# Mutational analysis of a minibinder against a GntR C-terminal domain-containing protein

The target was the GntR C-terminal domain-containing protein of *Pseudacidovorax intermedius*.

Target sequence: MVKELTLAQLREAFDLRQMVEPLLMRAAVSRLSEAALKEAAELVERMAQERNAWTFSRLNSRFHQILYEAADMPLSMQILTMLQGYIQRMSFMQLSMMGFNRSSNEDHRLILDACRRGDADAAARHVADHVSGIKTVVMGLYAQLHGDTGADELHSKPPRHAN

Starting binder sequence: SDAEKKFLKKIKKLISKLKKFAKNPDKDEKKRKKKLKSLIKELFELAEEYKDNFGDSENEELNDALDEAIELGIKVVKAAQ

Every effect reported here, like every structure, was derived from a computed model of the interface rather than measured.

## L43V, A47K and D64N

The binder mutations L43V, A47K and D64N were disfavored by the calculation. Neither this candidate nor the starting design could be placed reliably on the target, so contacts offered no explanation.

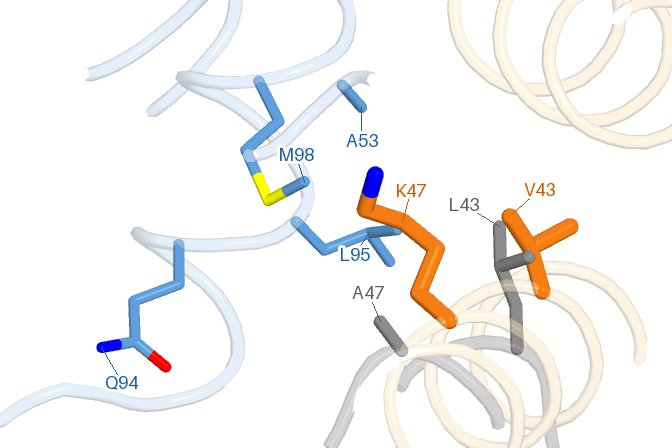
A47K and L43V near target A53, Q94, L95 and M98, with old side chains gray, new ones orange and target residues blue. The close-ups each come from a single predicted structure, whose polar contacts are dashed; the text counts only contacts that most of the models share.

## E48K, E71D and I74R

With E48K, E71D and I74R, predicted binding was weaker. These mutations added positive charge to helices 2 and 3, but the binding mode remained undefined.

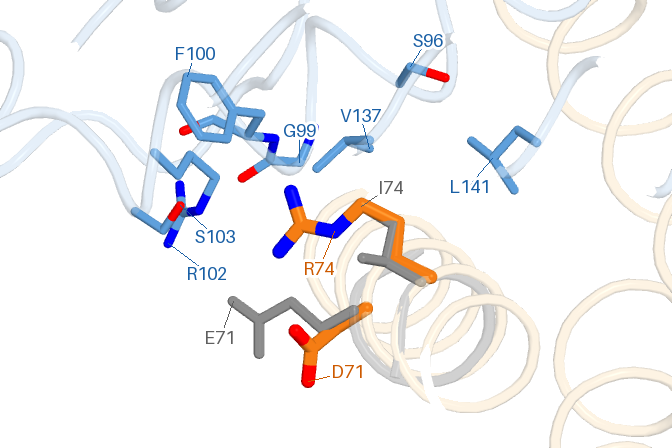
I74R and E71D near target R102, V137 and L141.

## K37D

K37D, a charge reversal in helix 2, was predicted to weaken binding. No dependable complex emerged, and the starting design remained the parent sequence.

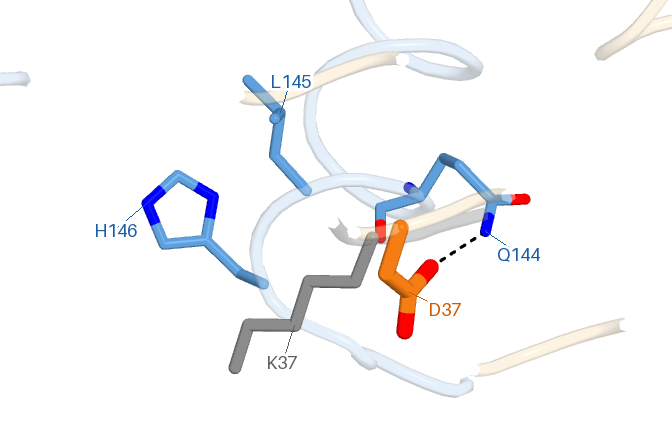
K37D near target Q144, L145 and H146.

## Y50Q and E60L

The modelled interface improved with Y50Q and E60L, and both were carried forward. The binder now adopted a defined position: Q50 in helix 2 hydrogen-bonded to target W54, while L60 in helix 3 rested against target R51, plausibly using the arginine's aliphatic stem. Their separate contributions were unresolved.

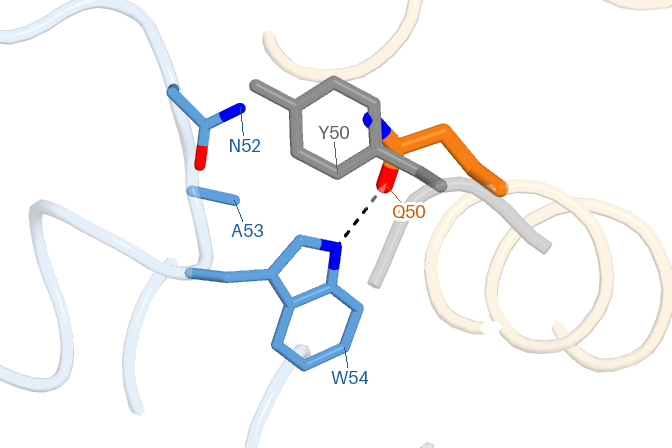
Y50Q near target N52, A53 and W54.

## F44L, L60M and V77T

F44L, L60M and V77T left predicted binding essentially unchanged and were not retained. Binder residue 44 kept target F92 but exchanged L145 for S91 and L95, while residues 60 and 77 lost target R51 and G140, respectively. Gains and losses may have cancelled.

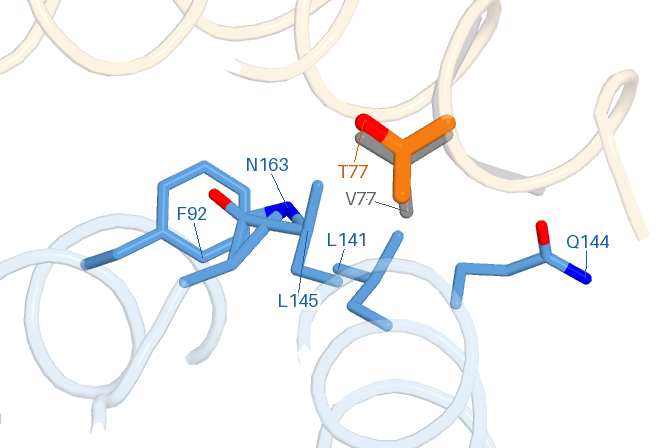
V77T near target L141 and Q144, with the old binder superposed on the new pose.

## F44Y, K51E and D67K

The calculation was indifferent to F44Y, K51E and D67K, so the parent sequence stood. Binder residue 44 lost target F92, and residue 51 lost its hydrogen bond to target S91. Binder K67 gave up the aspartate's salt bridge to target R102, although new contacts with target F100 perhaps compensated.

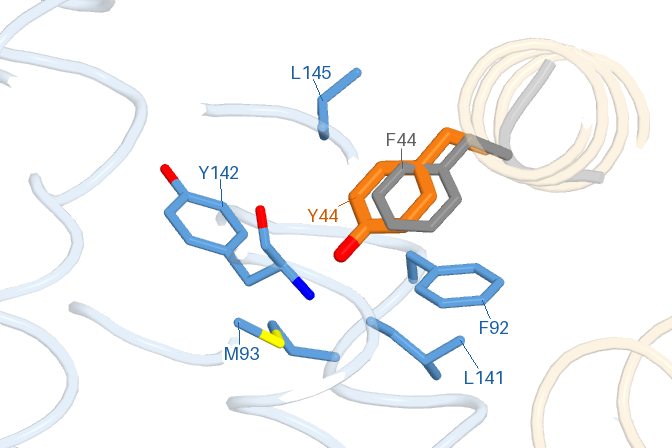
F44Y near target F92, Y142 and L145.

## N63Q

The N63Q candidate was expected to be a weaker binder. N63, in binder helix 3, had touched target R51 and hydrogen-bonded to N52; with glutamine, the binder's placement became uncertain. Because the mutation preserved the amide and added only a methylene, side-chain length appeared to matter.

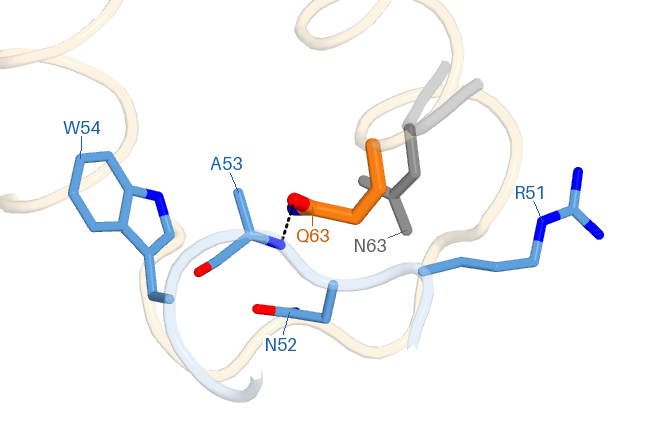
N63Q near target R51 and N52.

## E61D and E71M

E61D and E71M made little difference to predicted binding and were dropped. Binder residue 61 had no persistent partner in either form. M71 reached target G99 and binder D56 paired with target R58, but packing against target Q144 and R51 diminished.

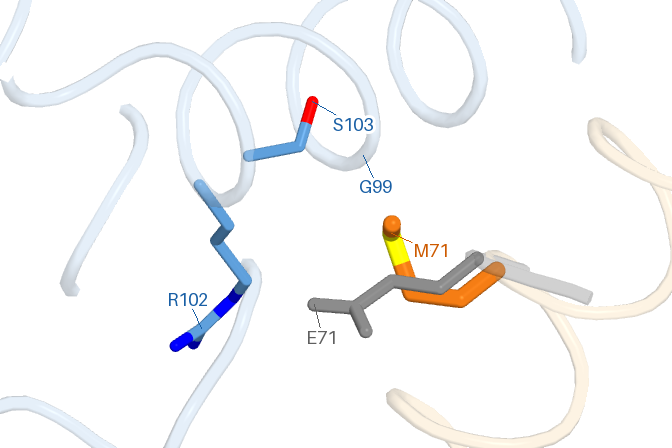
E71M near target G99, R102 and S103.

## L60Q, N63L and D64G

The modelled interface deteriorated with L60Q, N63L and D64G. Binder L63 could not reproduce the side-chain hydrogen bond to target N52, G64 forfeited the salt bridge to target R51, and Q60 only grazed that arginine. Any of these helix 3 losses could have contributed.

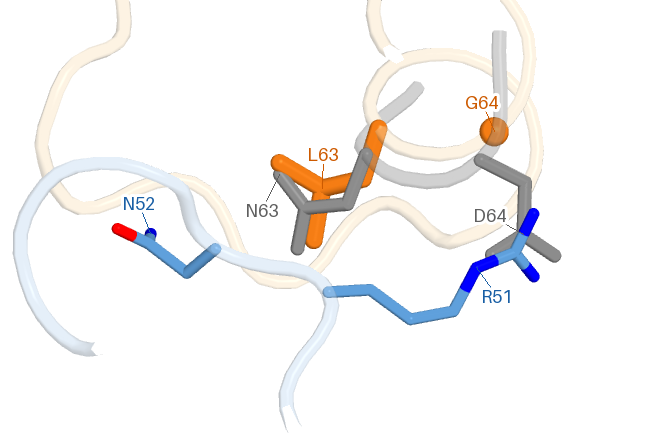
N63L and D64G near target R51 and N52.

## F44Y, D67K and I70S

F44Y, D67K and I70S were predicted to strengthen binding and entered the parent sequence. The contacts did not explain this: binder Y44 kept target L145 but lost F92, K67 replaced a salt bridge with a like charge beside target R102, and S70 withdrew from target L95. The first two mutations had been neutral alongside K51E, but no candidate isolated I70S.

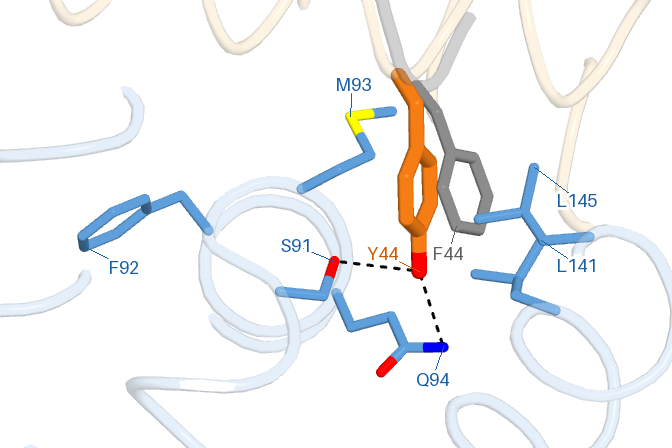
F44Y near target F92, L141 and L145.

## L43R and D64E

Predicted binding was much weaker with L43R and D64E, and the complex was no longer reliably defined. Binder L43 had lacked a regular target partner, so arginine may have disturbed the binder's own helical packing. Alternatively, lengthening binder D64 may have spoiled its salt bridge to target R51.

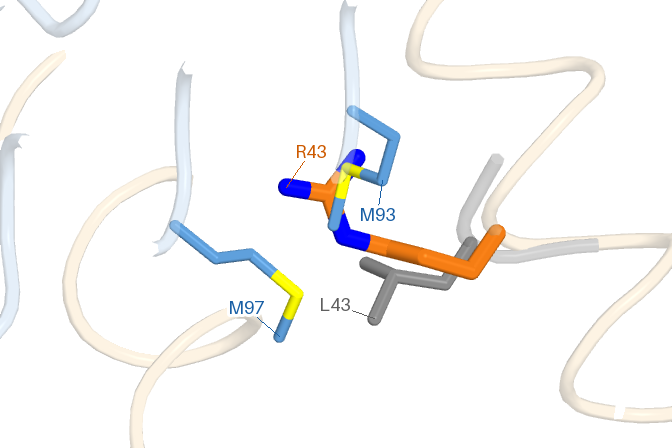
L43R near target M93 and M97, with the variant superposed on the earlier design's pose.

## L43Q and K67M

The calculation disfavored L43Q and K67M. Binder M67 removed the like charge and lay against target M98 and R102, a seemingly helpful exchange. Binder Q43 formed no lasting target contact, suggesting a possible cost from polarity within the binder itself.

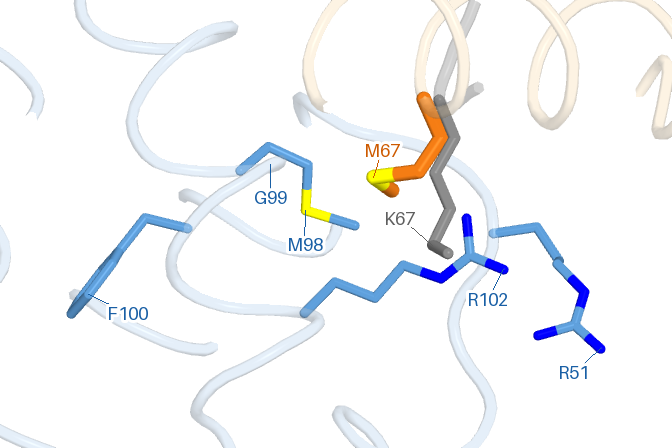
K67M near target M98 and R102.

## A47V, E48M and Q50M

The candidate carrying A47V, E48M and Q50M was expected to be a stronger binder and became the parent sequence. These helix 2 positions, previously scarcely engaged, now met the target: V47 at target L95, M48 at S91 and M50 at W54. Binder L66 also reached W54. A broader nonpolar face probably suited the target's leucine and indole side chains.

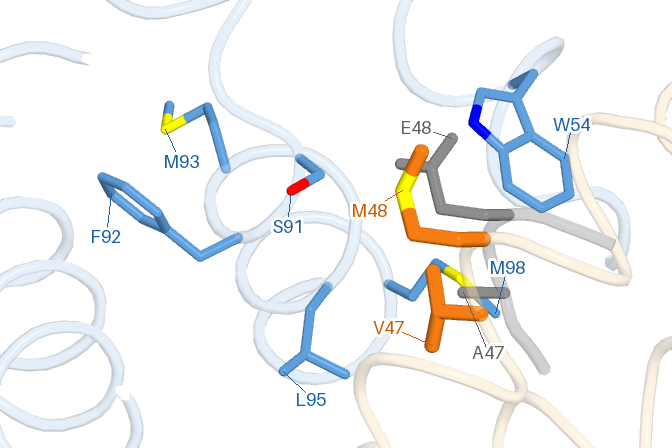
A47V and E48M near target W54, S91 and L95.

## L43F, M48Q and G55F

L43F, M48Q and G55F were strongly disfavored by the calculation. Contacts gave little indication why: binder residue 43, by now touching target L95, kept that contact, Q48 hydrogen-bonded to target S91, and F55 added target W54 while preserving its backbone bond to N52. Crowding at 43 or strain from replacing a loop glycine was conceivable.

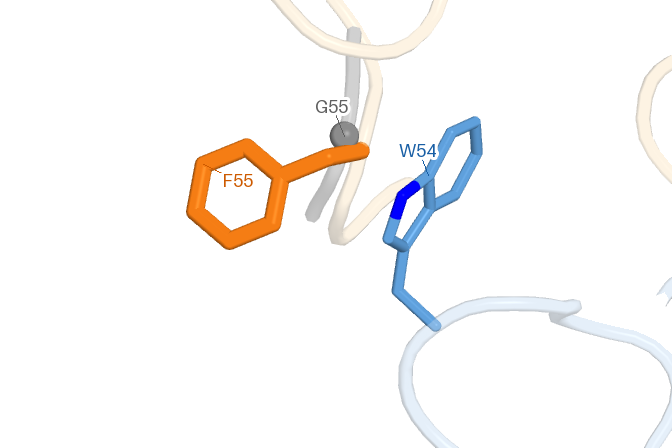
G55F near target W54.

## L43H and E71Q

L43H and E71Q were predicted to weaken binding. Neutralizing binder E71 removed a salt bridge to target R102, while H43 set a more polar ring against target L95. Either change could account for the result.

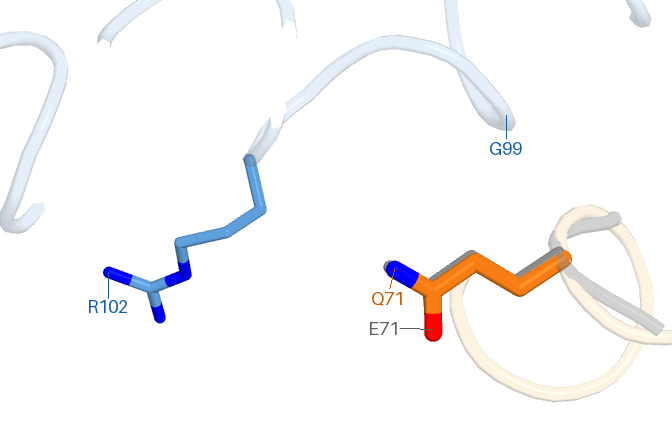
E71Q near target G99 and R102.

## L36Y, K67D and S70L

With L36Y, K67D and S70L, the modelled interface deteriorated sharply. Binder D67 regained the salt bridge to target R102 and Y36 still met target Q144, yet the binder shifted and its V77 left target G140. Added bulk at 36 or 70 may have displaced the helices.

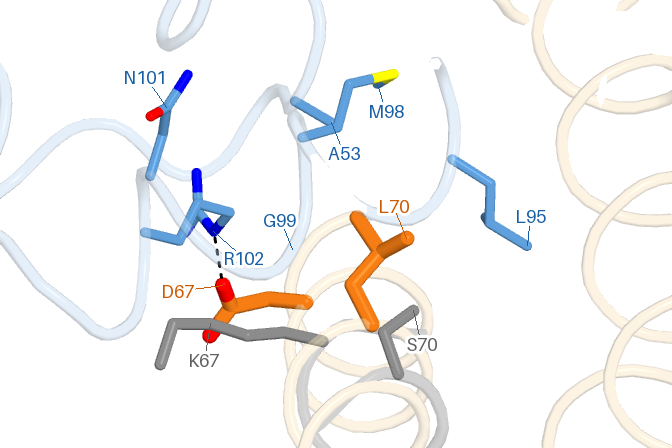
K67D and S70L near target L95, G99 and R102.

## K51E

Predicted binding was stronger with K51E alone, and the mutation was retained. Binder E51 stayed against target W54 while gaining a hydrogen bond to S91 and a salt bridge to R160; binder Y44 also hydrogen-bonded to target E4. Charge complementarity probably helped, though it seemed to depend on context, since the earlier, neutral candidate containing K51E lacked that bridge.

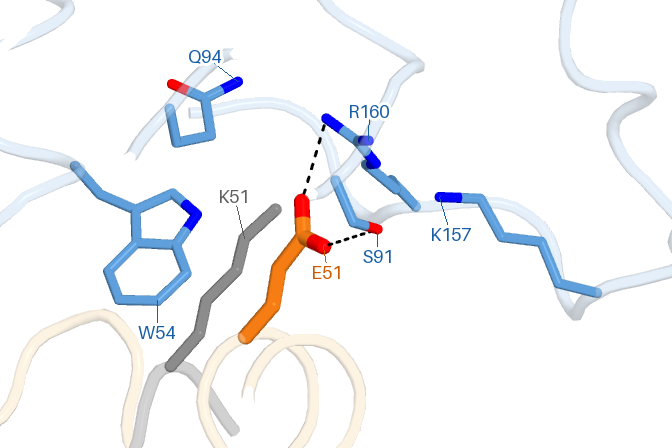
K51E near target W54, S91 and R160.

## K37R and S57K

K37R and S57K gave what was expected to be a weaker binder and were discarded. Binder R37 gained a salt bridge to target D148, and loop residue 57 remained peripheral. However, binder I40, Y44 and V47 lost interactions with target F92, E4 and S91, respectively, perhaps outweighing the gains.

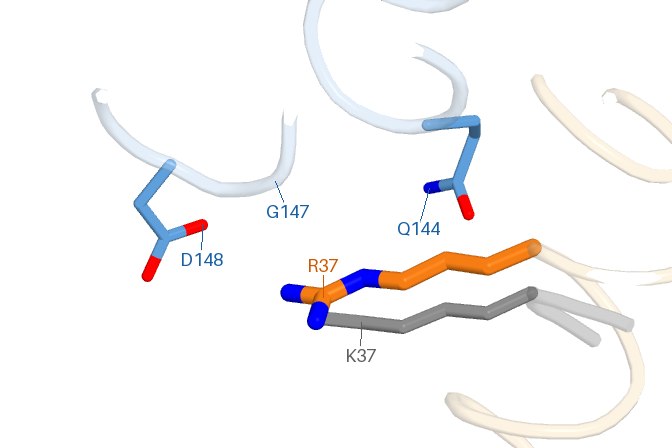
K37R near target Q144, G147 and D148.

## Final design and target preferences

The best design combined F44Y, A47V, E48M, Y50M, K51E, E60L, D67K and I70S. Its interface was modelled with confidence, and its predicted binding was far stronger than that of the starting design.

Final sequence: SDAEKKFLKKIKKLISKLKKFAKNPDKDEKKRKKKLKSLIKELYELVMEMEDNFGDSENLELNDALKEASELGIKVVKAAQ

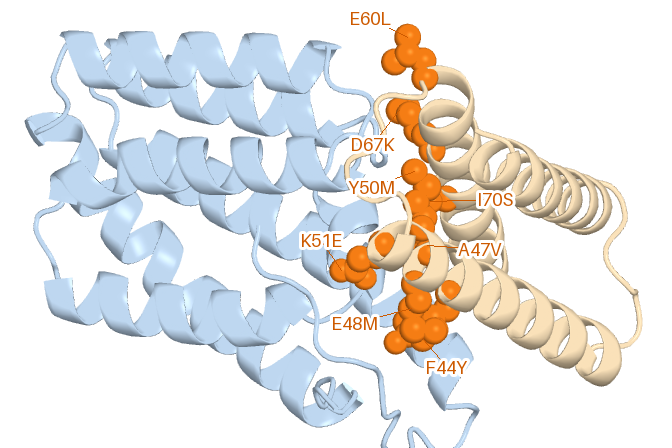
The final complex, with the target pale blue, the binder pale orange and side chains differing from the start as orange spheres.

The predictions favored a largely hydrophobic helix 2, with binder I40, L43, Y44 and V47 gathered around target F92, and M50 against target W54. From helix 3, L66 covered target W54 and L95, while I74 and V77 met target V137, G140 and L141. Polar interactions completed the preferred interface: a carboxylate at binder position 51 for target S91 and R160, a short amide at 63 for target N52, and D64, alongside nonpolar L60, for target R51.

The calculations argued against lengthening binder N63 and, less directly, against replacing L43 or adding bulk at 36, 55 or 70, changes tested only in combination. They also did not reliably favor extra salt bridges: candidates that gained one at binder position 37 or 67 while losing contacts elsewhere were predicted to bind more weakly.